Side-chain changes in a minibinder against a bacterial GNAT family N-acetyltransferase

A tyrosine on a target helix lay at the centre of the binding site, between an exposed strand edge and a run of basic and nonpolar side chains. The target was a bacterial GNAT family N-acetyltransferase, and the binder had 80 residues. Every structure here was modelled, and every statement about binding is a prediction from those models, not a measurement.

Target sequence: MIRIKAVDAQNIFDVCKLTTNQNGVGTTMEEYLCCNAISIAEAKYYPEMHPNAIYNNNVPIGFFMYQRAEGQADTAAICRFMIDYRFQHKGLGKKAFAYVLRGLKIQGVKKVIIMINDANKIAKKLCLSFGFQFTGKIENGEYYYELEL

Starting binder: GRFVRPPKNGKANVIVEVHKEGPDEYLVVISFHDEEFDEDVAYEIPVSPTKDASAPESVEAIIEITEAVHGEEVLLVVDV

Predicted starting complex, target first:
Amino acid sequence: MIRIKAVDAQNIFDVCKLTTNQNGVGTTMEEYLCCNAISIAEAKYYPEMHPNAIYNNNVPIGFFMYQRAEGQADTAAICRFMIDYRFQHKGLGKKAFAYVLRGLKIQGVKKVIIMINDANKIAKKLCLSFGFQFTGKIENGEYYYELEL
Amino acid sequence: GRFVRPPKNGKANVIVEVHKEGPDEYLVVISFHDEEFDEDVAYEIPVSPTKDASAPESVEAIIEITEAVHGEEVLLVVDV
Repeated sequence: MIRIKAVDAQNIFDVCKLTTNQNGVGTTMEEYLCCNAISIAEAKYYPEMHPNAIYNNNVPIGFFMYQRAEGQADTAAICRFMIDYRFQHKGLGKKAFAYVLRGLKIQGVKKVIIMINDANKIAKKLCLSFGFQFTGKIENGEYYYELEL
Repeated sequence: GRFVRPPKNGKANVIVEVHKEGPDEYLVVISFHDEEFDEDVAYEIPVSPTKDASAPESVEAIIEITEAVHGEEVLLVVDV
């Protein structure tokens, strides 16, 4: 049972404790971007940012954040996606990402953008497996990929 | 009050619930069983009519898109 819900007062600390590594040794998310606490703090001041928790069987397993601007509601940019290191097994991350995309489609999003650091081979393989295509745009070391929903 | 619209074809494969959480705050909950992954799924989507310029259409659009994706097998529950 997968559940996706906004970060709120009841789950914020559980979400902040999620990490892609064990004992602080670098992983793809924290190494390339930031911890969840920084992402949630960003969302406080940028209302186009939508932080969400991912649950499996009522257990918080991951986090994602997307940007969706008022004047560009057909497009969403997934700027954060992570699964906690304890749950990175047996396709759970791929299944969770599939439901992230489906949830955006249900909300009326028609195109998804994801920005991937070139060194992040795991994120690149994941997004390509869903049919994302490189847009040709590179900005600040980030490669822009897009998918029509 | 509470309003319920039964599915058009008599089978509730998808449930869409609209809950009022405050004066300008609604929660849309979409739940279904996904046959591809054999998985139960729920989305909890907050909507703020005055803070989201497309908010009035957003709840209706979510319902319409959900019906388009899952057919007319949608049970709608509005609890406001």

The binder's fourth strand paired with the target's strand edge through backbone hydrogen bonds to I2 and I4. Its third strand, the following loop and its helix met the target's helical surface from K95 to I106. Each mutant was made from the incumbent, the best design so far, and compared with it. Mutations were carried forward only when the mutant became the incumbent.

1. F37->A + A42->W altered a loop residue lying against target K95 and Y99 and a pairing-strand residue beside target R3. Predicted affinity decreased sharply, and no reliable complex was modelled. Losing the loop's ring or crowding the strand with tryptophan could each have been responsible.

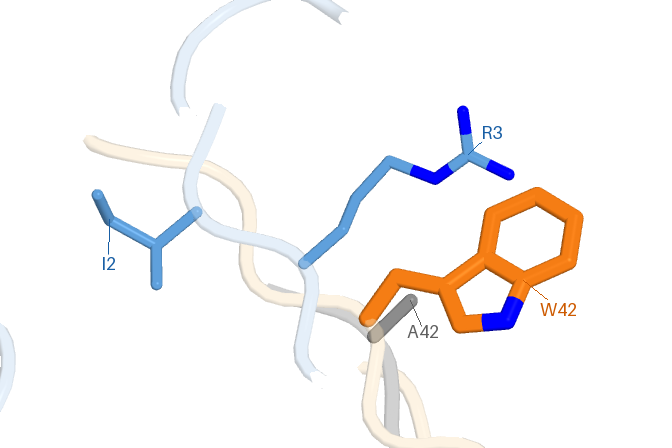
A42->W beside target I2 and R3, with the old side chain gray, the new one orange and target residues blue. The close-ups each come from a single predicted structure, whose polar contacts are dashed; the description keeps to bonds found in a majority of the models.

2. In D34->V + F37->Y, the aspartate had hydrogen-bonded to target Y99 and formed a salt bridge with R102, while the phenylalanine had touched K95 and Y99. The predicted effect was strongly negative. Tyrosine kept the loop's contacts, but valine only rested against Y99, suggesting that the lost polar interactions mattered in this background.

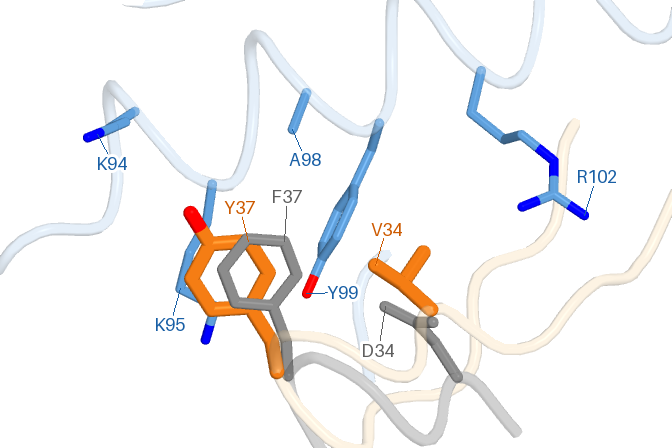
D34->V + F37->Y with target K95, Y99 and R102.

3. V41->E + I45->L changed two pairing-strand residues that had contacted target Y99 and Q107, respectively. The mutant was predicted to bind far more weakly and could not be placed reliably. Burying a carboxylate against the Y99 ring seemed the likelier cause, although the leucine was not tested alone.

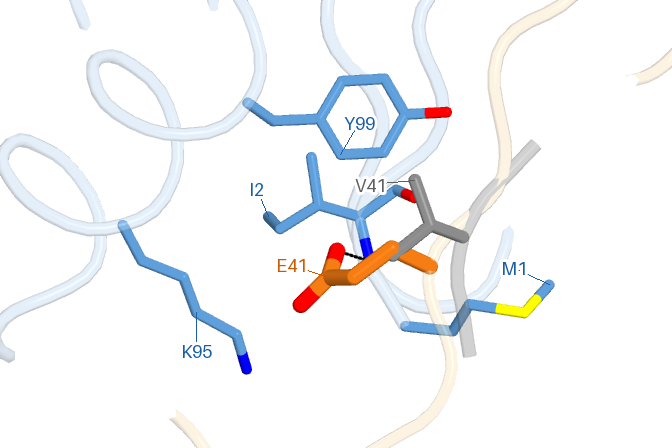
V41->E near target M1, I2, K95 and Y99.

4. F32->Y + A42->V replaced a third-strand ring lying on target R102 and the alanine beside target R3. The modelled interface improved, and this mutant became the incumbent. Binder V42 preserved the backbone pairing and also reached target M1, whereas Y32 had no lasting contact. Binder E36 gained a salt bridge to R102. Valine's preference for strands plausibly helped, but the two mutations were not separated.

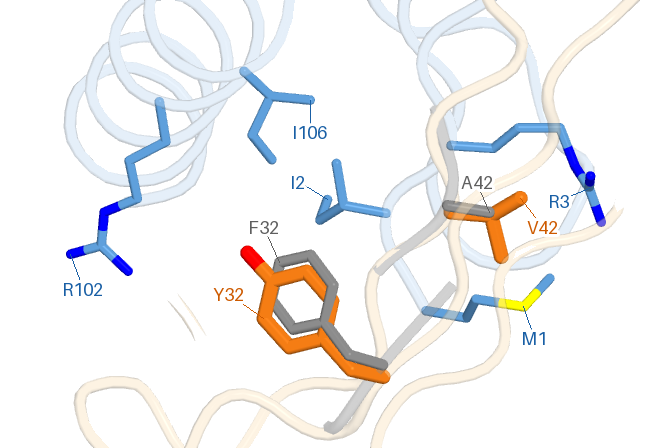
F32->Y + A42->V with target M1, R3, R102 and I106.

5. D40->N + I45->E affected both ends of the pairing strand, where the old side chains had met target M1 and Q107. Predicted affinity fell steeply, and no dependable binding arrangement emerged. Without contacts to inspect, the cause remained unclear, though a charge at position 45 may have been poorly accommodated.

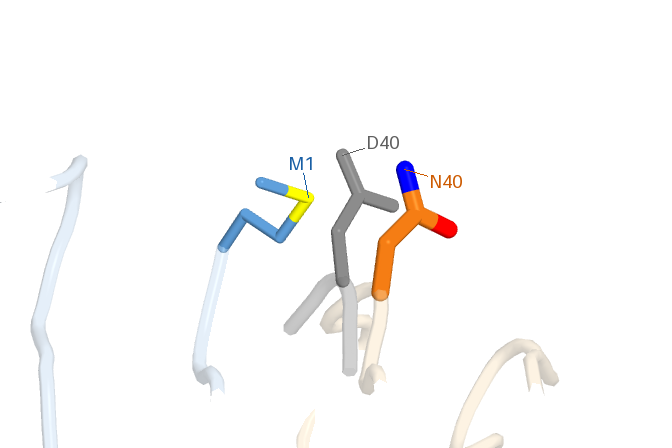
D40->N beside target M1.

6. F37->D + S54->R changed two loop residues, the first lying against target K95, A98 and Y99, the second touching target E48 and hydrogen-bonding to H50. The predicted effect was negative. Aspartate offered only a hydrogen bond to Y99, arginine found no stable partner, and binder E36 lost its salt bridge. Either loop could have accounted for the decline.

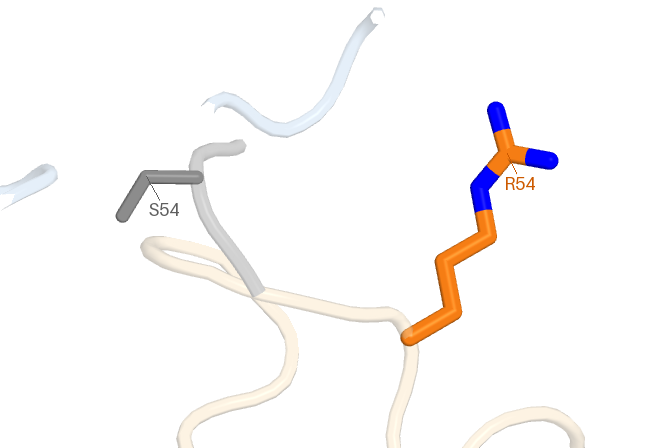
S54->R with the old binder laid onto the new pose and no target residue close enough to draw.

7. In Y43->L + I65->R, the strand tyrosine had contacted target I4, Y99, G103 and I106 and hydrogen-bonded to the Y99 backbone, while the helix isoleucine had touched I106. Predicted affinity increased, and both mutations were carried forward. Leucine touched only I4, but arginine extended along I106, Q107 and G108. Binder I30 and V69 now met target I106 and R102, although the salt bridges to R102 disappeared. The smaller residue at position 43 may have let the binder helix settle closer.

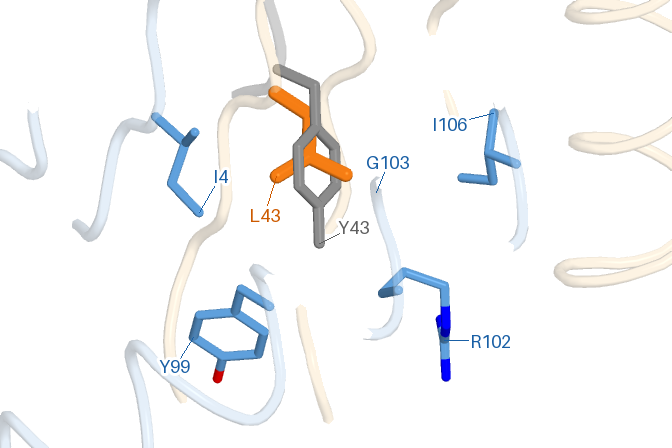
Y43->L among target I4, Y99, G103 and I106.

8. S54->N + T66->W replaced a serine that now contacted target P47, E48, H50 and R68 and a helix threonine that grazed target I106. The modelled interface deteriorated greatly. Asparagine shifted to target R68 and A73, tryptophan lay against I106, and binder E57 lost its salt bridge to R68. The larger side chains perhaps disturbed the fit of the loop and helix.

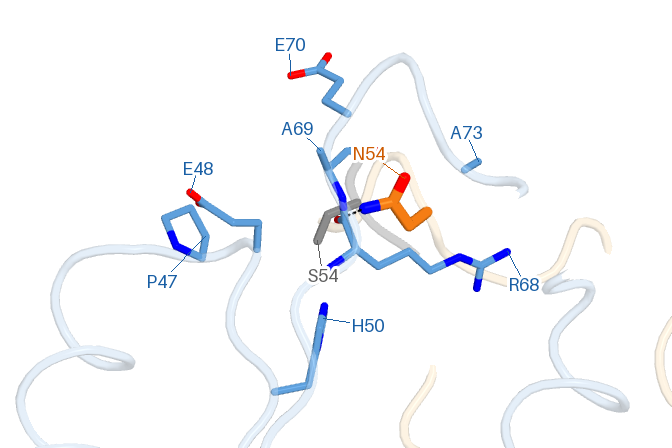
S54->N near target P47, E48, H50, R68 and A73.

9. Y32->V + L43->Y removed a ring that skimmed target Y99 and R102 and restored tyrosine where leucine had touched target I4. The mutant was predicted to bind much more weakly. Binder Y43 recovered its earlier contacts, V32 only brushed I106, and E39 no longer rested on target I2 or Y99. The result was consistent with a preference for leucine at position 43, but the ring at 32 may also have supported the fold.

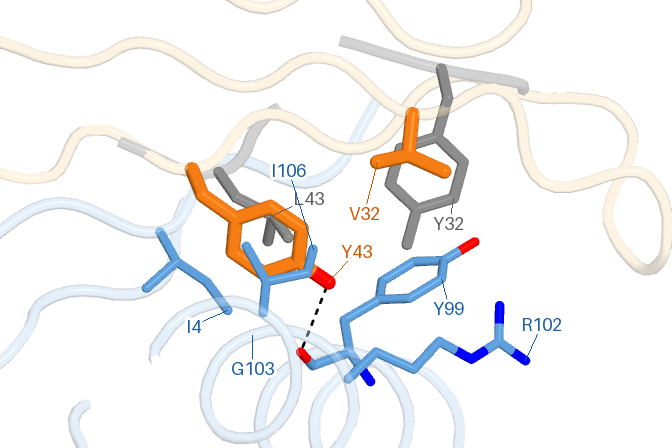
Y32->V + L43->Y with target I4, Y99, R102 and I106.

10. A55->E + H70->A altered the binder helix, where the alanine had lightly touched target H50 and R68 and the histidine had hydrogen-bonded to target R102. A large decrease in predicted affinity followed. Neither new residue held a contact, and binder A53 and S54 lost interactions. Removing the side chain beside R102 or adding charge near the loop could have been costly.

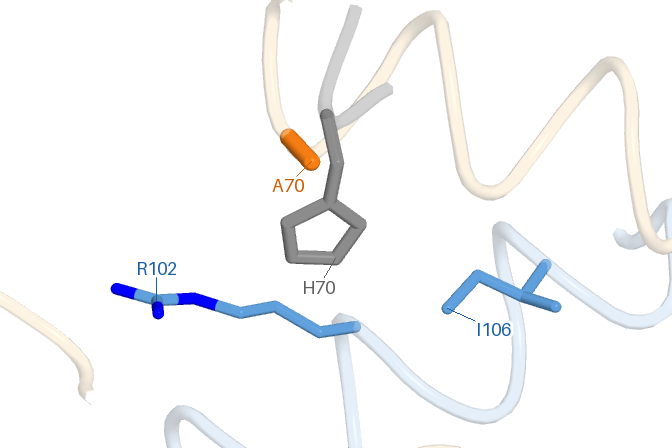
Binder H70->A near target R102 and I106.

11. In E39->Y + R65->L, the strand glutamate had touched target M1, I2 and Y99 and formed a salt bridge with K95, while the arginine had spanned target I106 to G108. The modelled interface deteriorated. Tyrosine gained a hydrogen bond to target N56 but gave up the salt bridge and the Y99 contact, and leucine reached only I106. Lost charge pairing and shorter reach were both plausible causes.

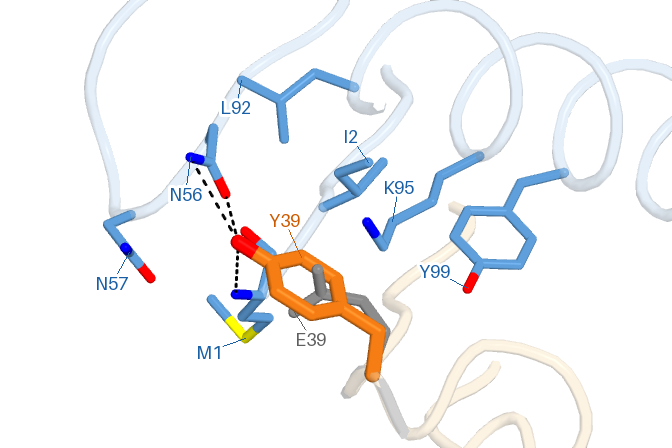
E39->Y among target M1, I2, N56, K95 and Y99.

12. I45->N + E57->H changed two residues touching target Q107, the helix glutamate also pairing with target R68. Predicted affinity was essentially unchanged, so the incumbent stayed. Histidine scarcely reached R68, but asparagine hydrogen-bonded to Q107 and binder R65 to the target I106 backbone. These bonds may have offset the lost salt bridge.

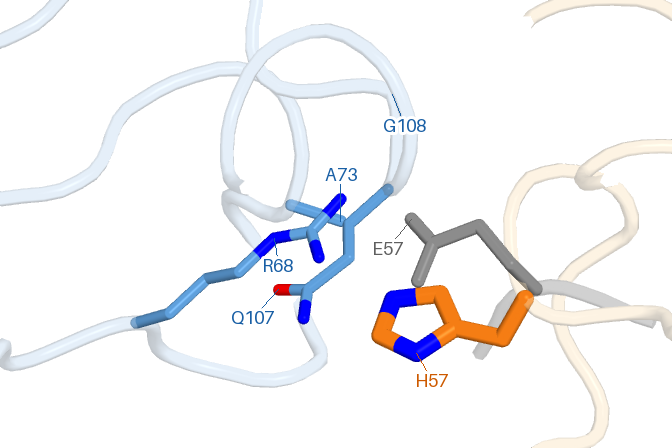
E57->H near target R68, A73, Q107 and G108.

13. L43->E + E44->A replaced the leucine against target I4 and a glutamate that paired with target R3 and lay along K5. The predicted effect was severely negative, with no trustworthy model of the complex. The mutant probably put a charge in nonpolar surroundings while removing one that suited its basic neighbours.

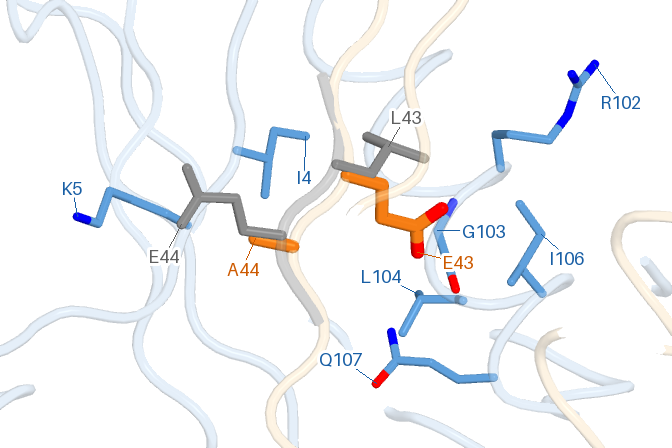
L43->E + E44->A laid onto the earlier design's pose, near target I4, K5, G103 and I106.

14. V42->L + R65->Q exchanged the valine touching target M1 and R3 and the arginine along target I106 to G108. The mutant was predicted to bind about as tightly as the incumbent and was not retained. Leucine reproduced valine's contacts, while glutamine touched I106 and hydrogen-bonded to the target K105 backbone. A long polar side chain apparently served at position 65 even without a charge.

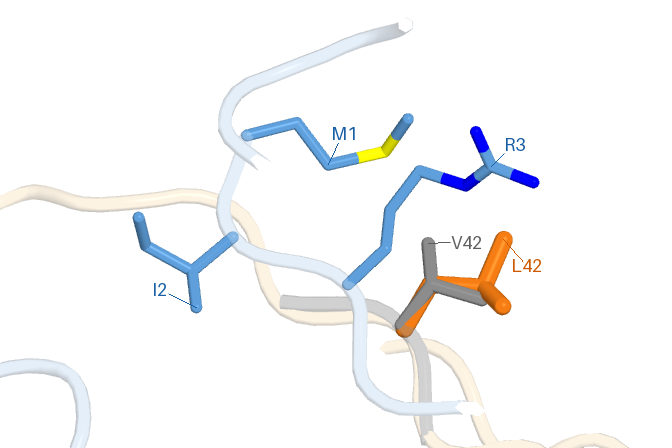
V42->L beside target M1, I2 and R3.

15. E44->I + I45->A replaced the salt-bridge partner of target R3 and the isoleucine against target Q107. Predicted affinity dropped markedly. Binder I44 kept the backbone bond to I4 and the contact with K5 but could not pair with R3, and A45 hardly reached Q107. Backbone pairing seemed insufficient without support from these side chains.

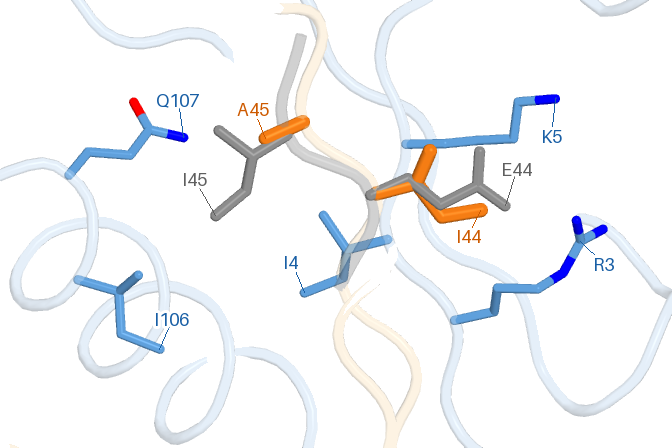
E44->I + I45->A with target R3, I4, K5 and Q107.

16. In D40->W + P56->E, the aspartate had touched target M1 and paired with the I2 backbone, while the helix proline had rested on target A73. The mutant was predicted to bind more tightly and became the incumbent. Tryptophan kept the same partners, glutamate had no persistent contact, and binder R65 gained a hydrogen bond to the target I106 backbone. The broad indole may have covered methionine better, though the contacts did not show which mutation helped.

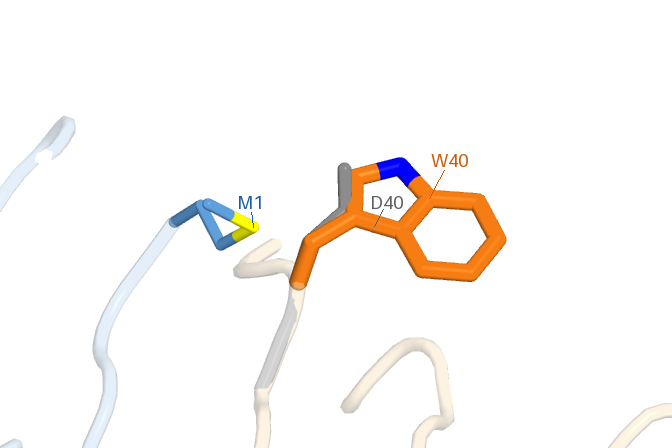
D40->W beside target M1.

17. K51->E + H70->F changed a loop lysine whose backbone bonded to target E70 and the histidine bonded to target R102. The predicted effect was about neutral, and neither mutation was kept. Glutamate retained the backbone bond despite the nearby like charge. Phenylalanine lay against R102, which gained a hydrogen bond from binder Y32, so these contacts may have substituted for the histidine's bond.

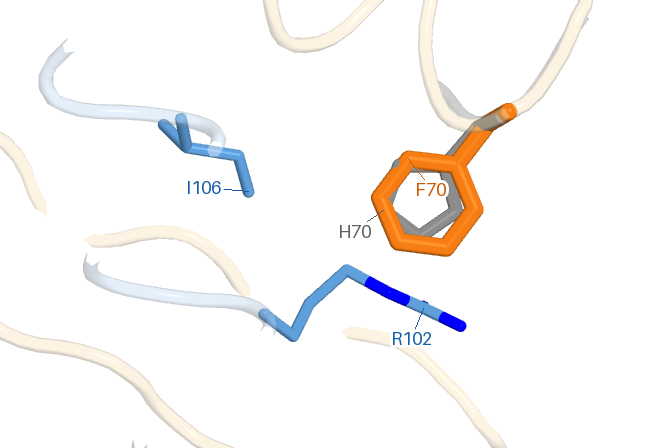
Binder H70->F near target R102 and I106.

18. F37->Y + E39->F altered the loop ring against target K94 and K95 and the glutamate that paired with K95 and bonded to the target M1 backbone. Predicted affinity decreased. Tyrosine touched only K95, while phenylalanine kept the glutamate's neighbours but lost its polar interactions. As in mutant 11, a ring seemed a poor substitute for the carboxylate, although neither mutant isolated that change.

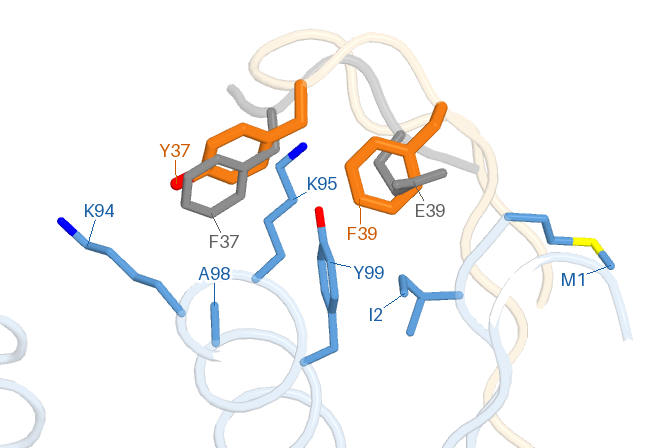
F37->Y + E39->F with target M1, K94, K95 and Y99.

The best design overall was mutant 16, predicted to bind far more tightly than the start. It carried F32->Y + D40->W + A42->V + Y43->L + P56->E + I65->R.

Final binder: GRFVRPPKNGKANVIVEVHKEGPDEYLVVISYHDEEFDEWVVLEIPVSPTKDASAEESVEAIIERTEAVHGEEVLLVVDV

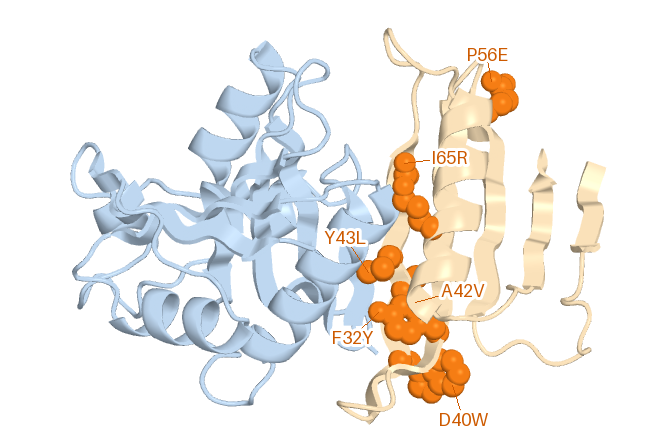
The final complex, with the target pale blue, the binder pale orange and side chains that differ from the start as orange spheres.

Because mutations came in pairs, preferences at single positions remained inferences. The predictions favored a binder strand paired with target I2 and I4, carrying tryptophan at 40 against M1, valine or leucine at 42, and leucine at 43 against I4. They also favored glutamates at 39 and 44, opposite target K95 and R3. Binder D34 and V41 held the central Y99, with F37 on the neighbouring lysines. On the binder helix, a long polar residue at 65 suited the region around target I106, and histidine or phenylalanine at 70 suited R102. Position 45 accepted isoleucine or asparagine beside target Q107.

The predictions disfavored mutants that put acids at binder positions 41, 43 or 45, removed those at 34, 39 or 44, replaced F37 or S54, or introduced tryptophan at 42 or 66.